Interviewer: What is the target?

Designer: A PTS EIIA type-2 domain-containing protein from a Lentisphaerota bacterium, possibly just one domain of it. The binder is a 90-residue minibinder.

Interviewer: The target sequence is: MDACRVLTERCLVRFDPAGDDLYAVIETLADAAVATGLLPQAGRDEAVQAVLKREQSGSTVMPDGIAFPHGRTGVVSQLAAVLGVFRHGHGTAEPASGSPVWLVALIFVPIDAAGNGHIHFLARLSQRLIKPDVLACLRAATREEEVLAALCA

The starting binder is: MDKKLVLQLTRADFKALMAALIAASEESGDEELTEEKIAKALKKMIEENREKIRRLVKKADKESRERVLSIMKDDLPPAVYEEFKRTFFN

Predicted complex (target, then binder):
């Protein structure tokens, strides 16, 4: 699946999501996905557990404070993403290390994907998120479309 | 199970994965990454770390090896995963 198509059709953005740590923020973002219909409520706990299990097995938090929590789940038939952007304060933190996190890219990966869908999406995000002007845009953004446009451009 | 060793393998794996994706993205410039370009970059990353991976896997107990394989299966394209498994866990 094309990464820009995922960003425009299967992604939502939340600013300053609530939660005491990264794991709680992941749950908050998943609840936002349920509220908008991106993730079915009946599968929410299963999808969250797949992501948390993967994160706890080997953290996806990078030194620049961007985390890519992801998990394969049968709850979704297409890749879905929720971006948590912390515009104020210090953001959240990875519980085991205290590593700071200001951007969370939560990704639900369908089990029957061709095996490459989340890797292609991660590659697109990586390409954009190494650019200082893109990061500045994300830090200044006040609307979802600004975030998605900066990552898709 | 040696939690420290599993953490070393999985943290190094994700950091190396992201570095490989960034490198592939930079080589493609404005062009969209193909699955072939991504797989090539991931195989190169694995090869560049071959001796480090081999040493860590050799020290790992059975439970740690199974956990590492499960994570790699989730993160890597299937063909890359199968080559990784054959190379280091055979």
């Amino acid at each position: 699946m094309d990464a820009c198509r995922v960003l425009t059709e299967r992604c939502l953005v939340r600013f300053d999501p609530a939660g005491d740590d990264l794991y709680a923020v992941i749950e908050t973002l998943a609840d936002a996905a349920v509220a908008t219909g991106l993730l079915p409520q009946a599968g929410r706990d299963e999808a969250v557990q797949a992501v948390l299990k993967r994160e706890q097995s080997g953290s996806t938090v990078m030194p620049d404070g961007i985390a890519f929590p992801h998990g394969r789940t049968g709850v979704v038939s297409q890749l879905a993403a929720v971006l948590g952007v912390f515009r104020h304060g210090h953001g959240t933190a990875e519980p085991a290390s205290g590593s700071p996190v200001w951007l969370v890219a939560l990704i639900f990966v369908p089990i029957d994907a061709a095996g490459n869908g989340h890797i292609h999406f991660l590659a697109r995000l990586s390409q954009r998120l190494i650019k200082p002007d893109v990061l500045a845009c994300l830090r200044a953004a006040t609307r979802e479309e600004e975030v998605l446009a900066a990552l898709c451009a | 199970m040696d939690k420290k060793l599993v953490l070393q393998l999985t943290r190094a794996d994700f950091k190396a994965l992201m570095a490989a994706l960034i490198a592939a993205s930079e080589e493609s410039g404005d062009e969209e990454l193909t699955e072939e370009k991504i797989a090539k970059a991931l195989k190169k990353m694995i090869e560049e770390n071959r001796e480090k991976i081999r040493r860590l896997v050799k020290k790992a107990d059975k439970e740690s090896r199974e956990r590492v394989l499960s994570i790699m299966k989730d993160d890597l394209p299937p063909a890359v995963y199968e080559e990784f498994k054959r190379t280091f866990f055979n």

Where do they meet?

Designer: The site spans target R54 to P63, then F68, H70 and R72, and a largely helical stretch from A114 to I130. Binder helix 1 lies across it, with help from helices 2 and 3 and the loops. All structures and outcomes here are computed by a prediction model, not measured.

Interviewer: How would you characterise the impact of the binder substitutions E35->L + I71->T + K73->E on the bound state?

Designer: It is predicted to be essentially unaltered, so the start remains the running best. In helix 2, L35 trades a hydrogen bond to target N116 for packing against H120. In helix 3, T71 keeps target R54 but loses S57, and E73 grazes R72. Gains and losses may cancel.

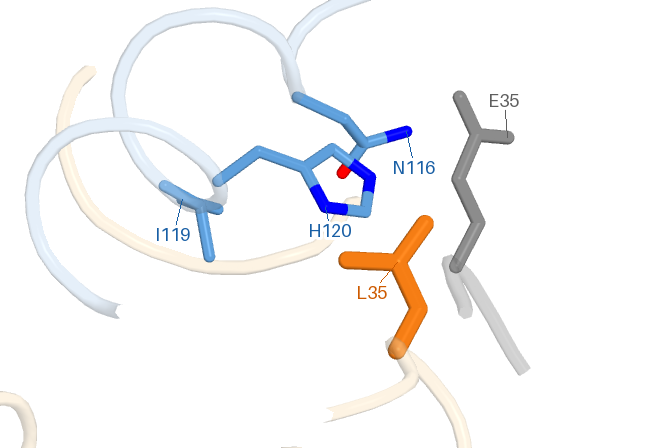
E35->L beside target N116, I119 and H120, with the old side chain gray, the new one orange and target residues blue. These views use one predicted model apiece and draw its polar contacts as dashes; the discussion ignores those that don't recur across predictions.

Interviewer: Is R11->Y + D30->L + E35->D favourable or unfavourable for binding?

Designer: Strongly favourable in the prediction, and this becomes the running best. Loop residue 30, previously without steady contact, now packs against target R124 and Q127, whose long side chains offer leucine nonpolar surface. Binder E31 gains a salt bridge to R124. D35 hydrogen-bonds to target H120 as well as N116, and Y11 in helix 1 brushes target S59, V61 and P63. No single substitution can take the credit.

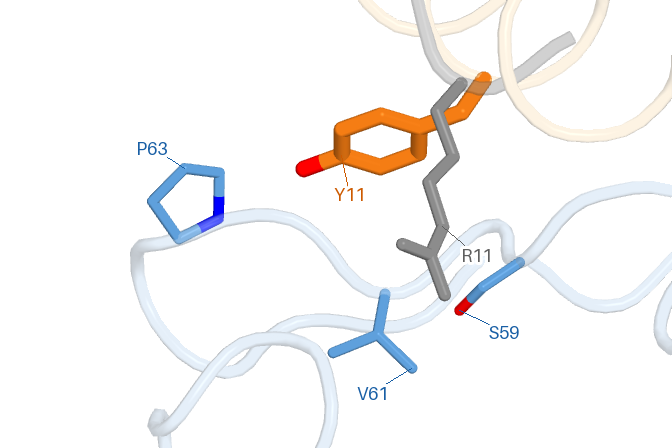
R11->Y with target S59, V61 and P63.

Interviewer: Does L30->Q + E31->T make the association less stable?

Designer: Yes, much less stable in the model. Q30 leaves target R124 and only skims Q127. T31 gains a backbone hydrogen bond to Q127 but, being uncharged, cannot keep the R124 salt bridge. Loosening this loop's hold probably explains the drop.

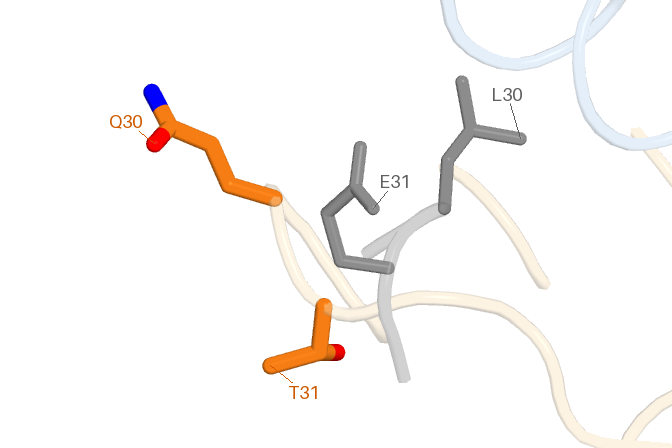
L30->Q + E31->T, with the old binder laid onto the new pose and no target residue close enough to draw.

Interviewer: Is the Y11->D + F14->Q candidate going to bind worse?

Designer: Yes, far worse is the prediction, and no reliable bound arrangement emerges. In the running best, F14 on helix 1 nestles against target T60, M62, F68 and H70. Polar replacements for both rings plausibly suit that largely nonpolar patch poorly.

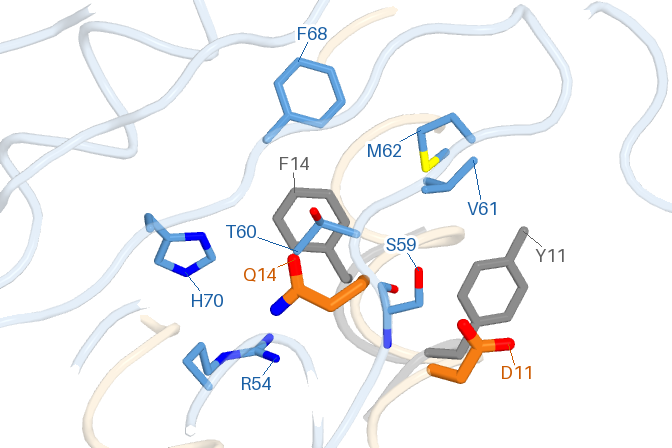
F14->Q + Y11->D with target R54, S59 to M62, F68 and H70.

Interviewer: What does S25->Y + P77->V do to the bound state?

Designer: It is predicted to be greatly destabilised, with the binder's placement uncertain. S25 on helix 1 sat against target Q127, and loop residue P77 against N116 and I119. Tyrosine may be too bulky, or the loop may need proline's rigidity.

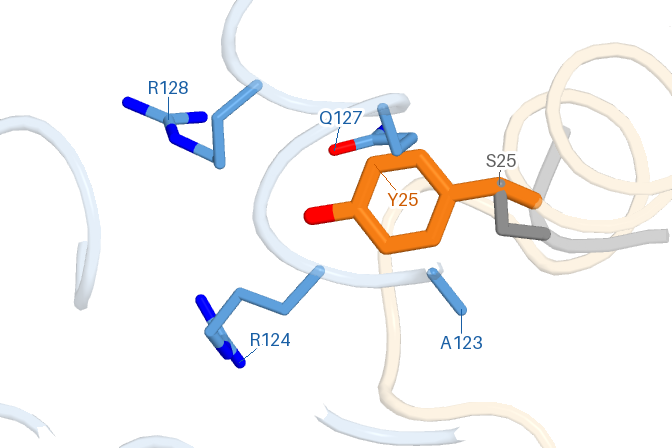
S25->Y laid onto the earlier design's pose, with target A123, R124, Q127 and R128.

Interviewer: State whether F14->N + L21->F + L30->I favours binding.

Designer: It is computed to be very unfavourable, leaving no trustworthy pose. Besides removing the F14 ring and reshaping residue 30, it enlarges L21, which fitted against target I119, L122 and A123. Any of these could be responsible.

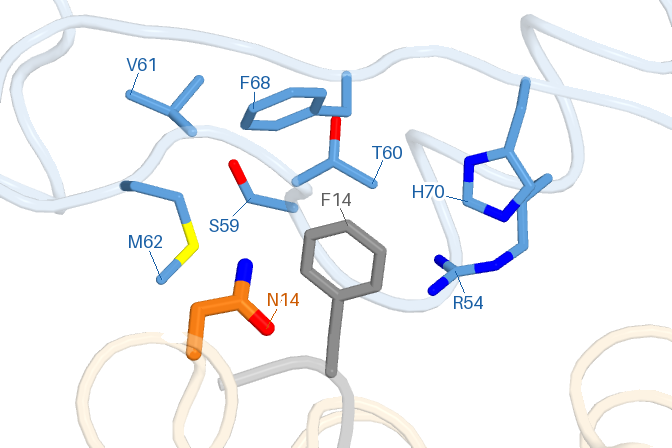
F14->N laid onto the earlier design's pose, with target R54, S59 to M62, F68 and H70.

Interviewer: Does F14->Y + K73->R weaken the association?

Designer: Yes, sharply, the model predicts, and it cannot place the binder with confidence. K73 only grazed target R72, so I suspect position 14, where an added hydroxyl might lack room or a partner. However, arginine near R72 could also contribute.

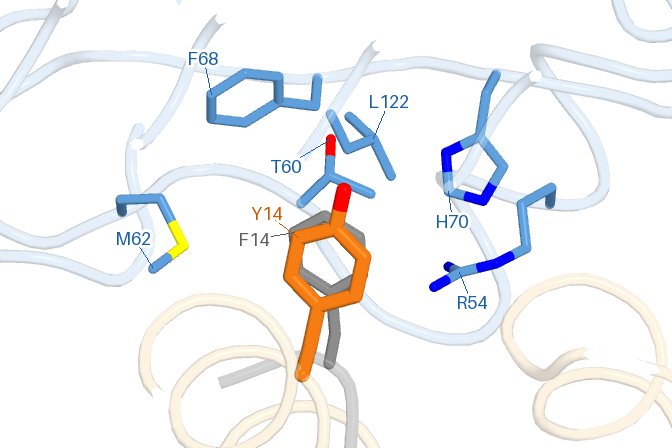
F14->Y with target R54, T60, M62, F68, H70 and L122.

Interviewer: Will the I71->Y + D74->Y + P78->S candidate bind worse?

Designer: Yes, it is expected to bind much worse. Y71 keeps target S57 but loses R54. Y74 still touches target R72, but gives up the salt bridge to it and a backbone hydrogen bond to H118. S78, in helix 4, loses a faint contact with target N116. Helix 3 may fit this arginine-bearing surface better with its acid and smaller side chains.

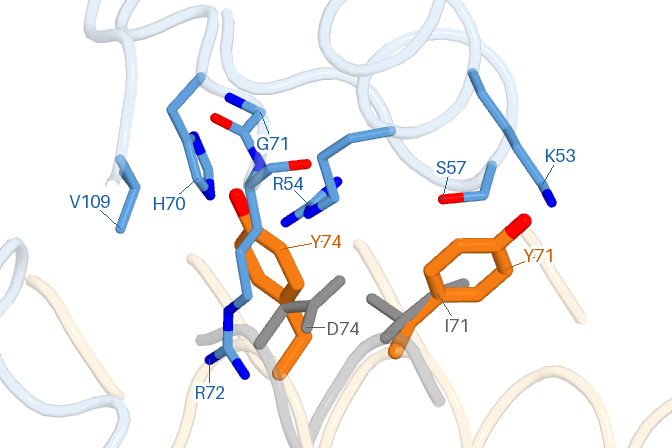
D74->Y + I71->Y with target K53, R54, S57, H70, G71, R72 and V109.

Interviewer: How does T10->H + L30->Q affect the bound state?

Designer: The model has it strongly destabilised. H10, in helix 1, keeps the hydrogen bond to target S57's backbone and adds packing on S57 and G58. But Q30 makes no lasting contact, and binder E31 loses its bridge to target R124. Both candidates with Q30 fare badly, which points toward the loop.

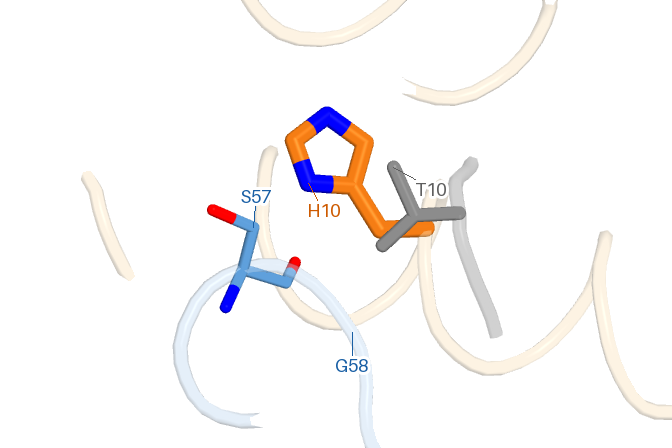
T10->H with target S57 and G58.

Interviewer: Is S25->I + E26->I favourable or unfavourable?

Designer: Very unfavourable, by prediction, with no dependable docking. Both helix 1 residues met target Q127, S25 by packing and E26 by a hydrogen bond. Isoleucine side chains cannot form that bond and may crowd the spot.

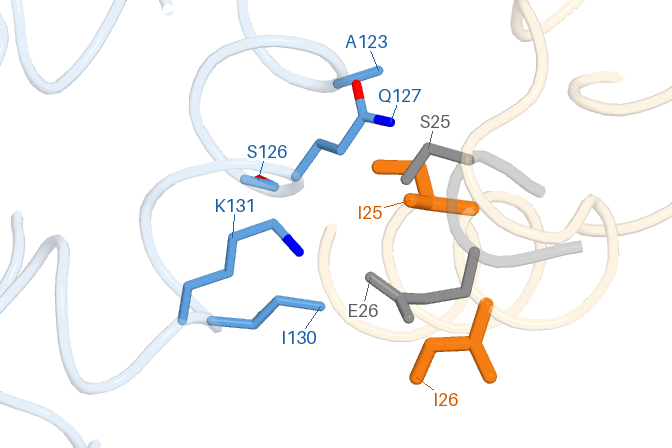
S25->I + E26->I with target A123, S126, Q127, I130 and K131.

Interviewer: Does L30->D + D35->E + R67->K make the association less stable?

Designer: Yes, far less stable as modelled. D30 just skims target Q127 and K131, E35 loses the hydrogen bonds to N116 and H120, and K67 in helix 3 loses one to S57. Binder M18, L21 and I22 also shed packing. Reverting positions 30 and 35 plausibly undoes much of the earlier gain.

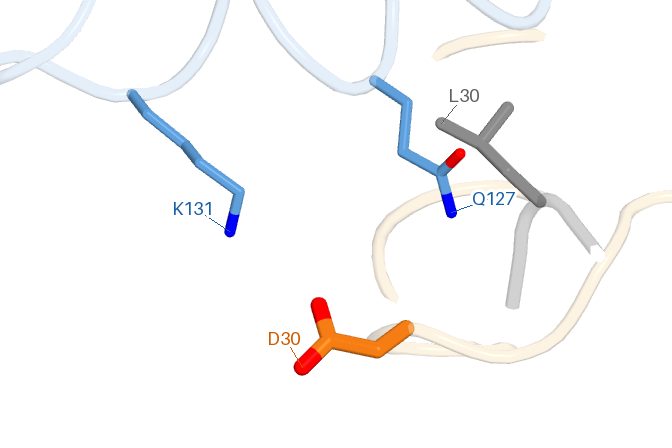
L30->D with target Q127 and K131, the old binder laid onto the new pose.

Interviewer: Is the L7->R candidate going to bind worse?

Designer: No, it is predicted to bind far better, and becomes the running best. Early in helix 1, L7 touched target S57, whereas R7 also reaches G58. Binder T10 swaps its hydrogen bond to S57 for packing on G58. This lone substitution earns the credit. Arginine's length and polar tip may suit this polar edge, though such small contact changes hardly explain the size of the gain.

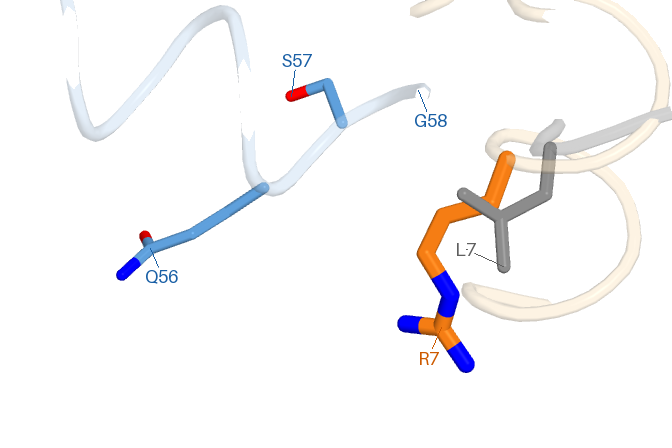
L7->R with target Q56, S57 and G58.

Interviewer: How would you characterise the impact of D13->G + T87->S?

Designer: The bound state is predicted to be stabilised, giving a new running best. Neither position, in helices 1 and 4 respectively, contacts the target steadily before or after. Binder Y11 gains a hydrogen bond to target V61's backbone, so the effect may be indirect, but its cause is unclear.

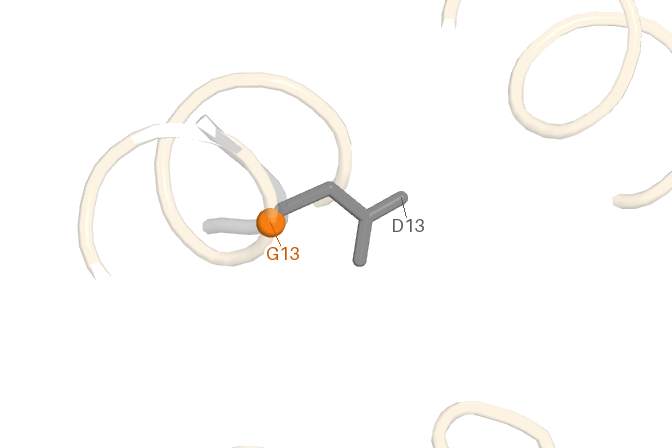
D13->G, with no target residue close enough to draw.

Interviewer: State whether R7->N + F14->I + M18->V is favourable for binding.

Designer: Unfavourable, according to the model. N7 only brushes target Q56, S57 and G58. I14 and V18 keep target M62, but both lose F68, while I14 also loses H70 and V18 loses L122. These smaller side chains seem to underfill the patch, despite new contacts elsewhere.

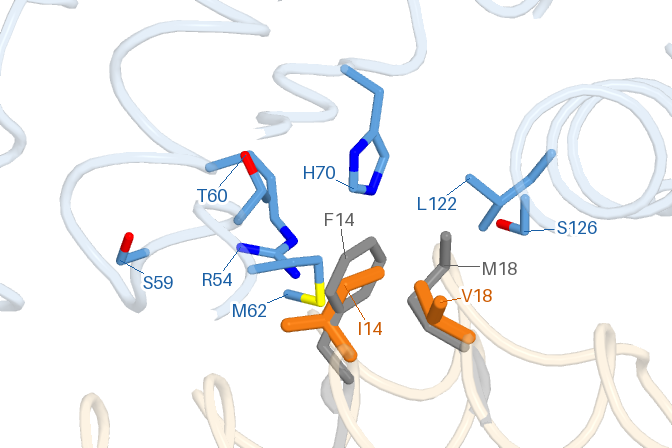
F14->I + M18->V with target R54, S59, T60, M62, H70, L122 and S126.

Interviewer: Does L21->S + I38->L + P78->I destabilise the association?

Designer: Yes, heavily, in the prediction. S21 keeps target A123 but no longer reaches L122, and I78 loses a light touch on A114. L38 in helix 2 packs more firmly on target I119 and H120, apparently not enough to offset a small polar residue on helix 1's hydrophobic face.

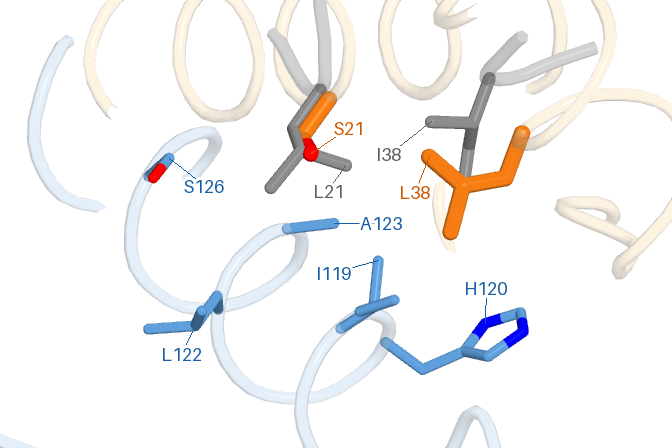
L21->S + I38->L with target I119, H120, L122, A123 and S126.

Interviewer: Will the I71->M + L76->T candidate bind worse?

Designer: Yes, worse is expected. M71 still packs on target R54 and S57, and loop residue 76 still grazes I119, so local contacts do not explain it. Helix 1 gains some contacts and loses others, including Y11's hydrogen bond to target V61.

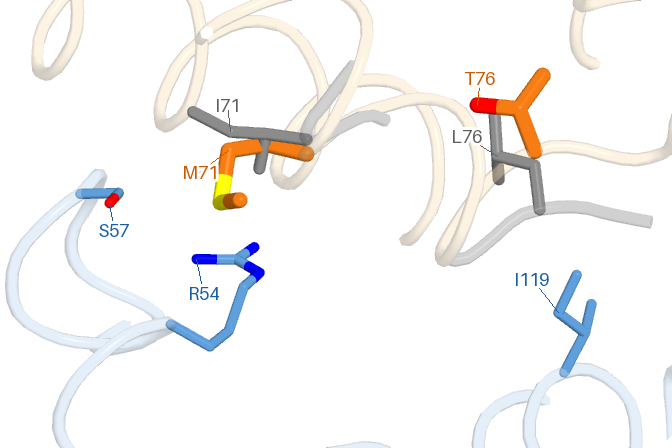
I71->M + L76->T with target R54, S57 and I119.

Interviewer: Which design comes out best overall?

Designer: The one carrying L7->R + R11->Y + D13->G + D30->L + E35->D + T87->S. It is predicted to bind far better than the start, with a confidently modelled interface.

Its sequence is: MDKKLVRQLTYAGFKALMAALIAASEESGLEELTDEKIAKALKKMIEENREKIRRLVKKADKESRERVLSIMKDDLPPAVYEEFKRSFFN

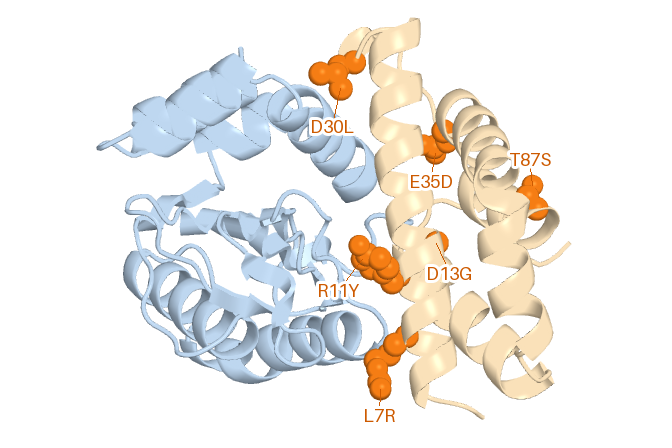
The final complex, target pale blue and binder pale orange, with side chains that differ from the start as orange spheres.

Interviewer: What does this target want from a binder?

Designer: The predictions favour a hydrophobic face on helix 1: F14 and a long M18 against target M62 and F68, and L21 against L122 and A123. Beside them, they favour arginine at 7 along target Q56 to G58, tyrosine at 11 by V61, and a small residue at 25 facing Q127.

Further along, they favour leucine at 30 against target R124 and Q127, and aspartate at 35 hydrogen-bonding to H120. Helix 3 does best as it began, with I71 and acidic D75 at target R54 and D74 beside R72, followed by P77 on I119.

They argue against replacing F14, shrinking 18 or 21, polar residues at 30, and bulk at 25, 71 or 74. Only R7 is supported by a substitution made alone, so the other preferences are inferences from combinations.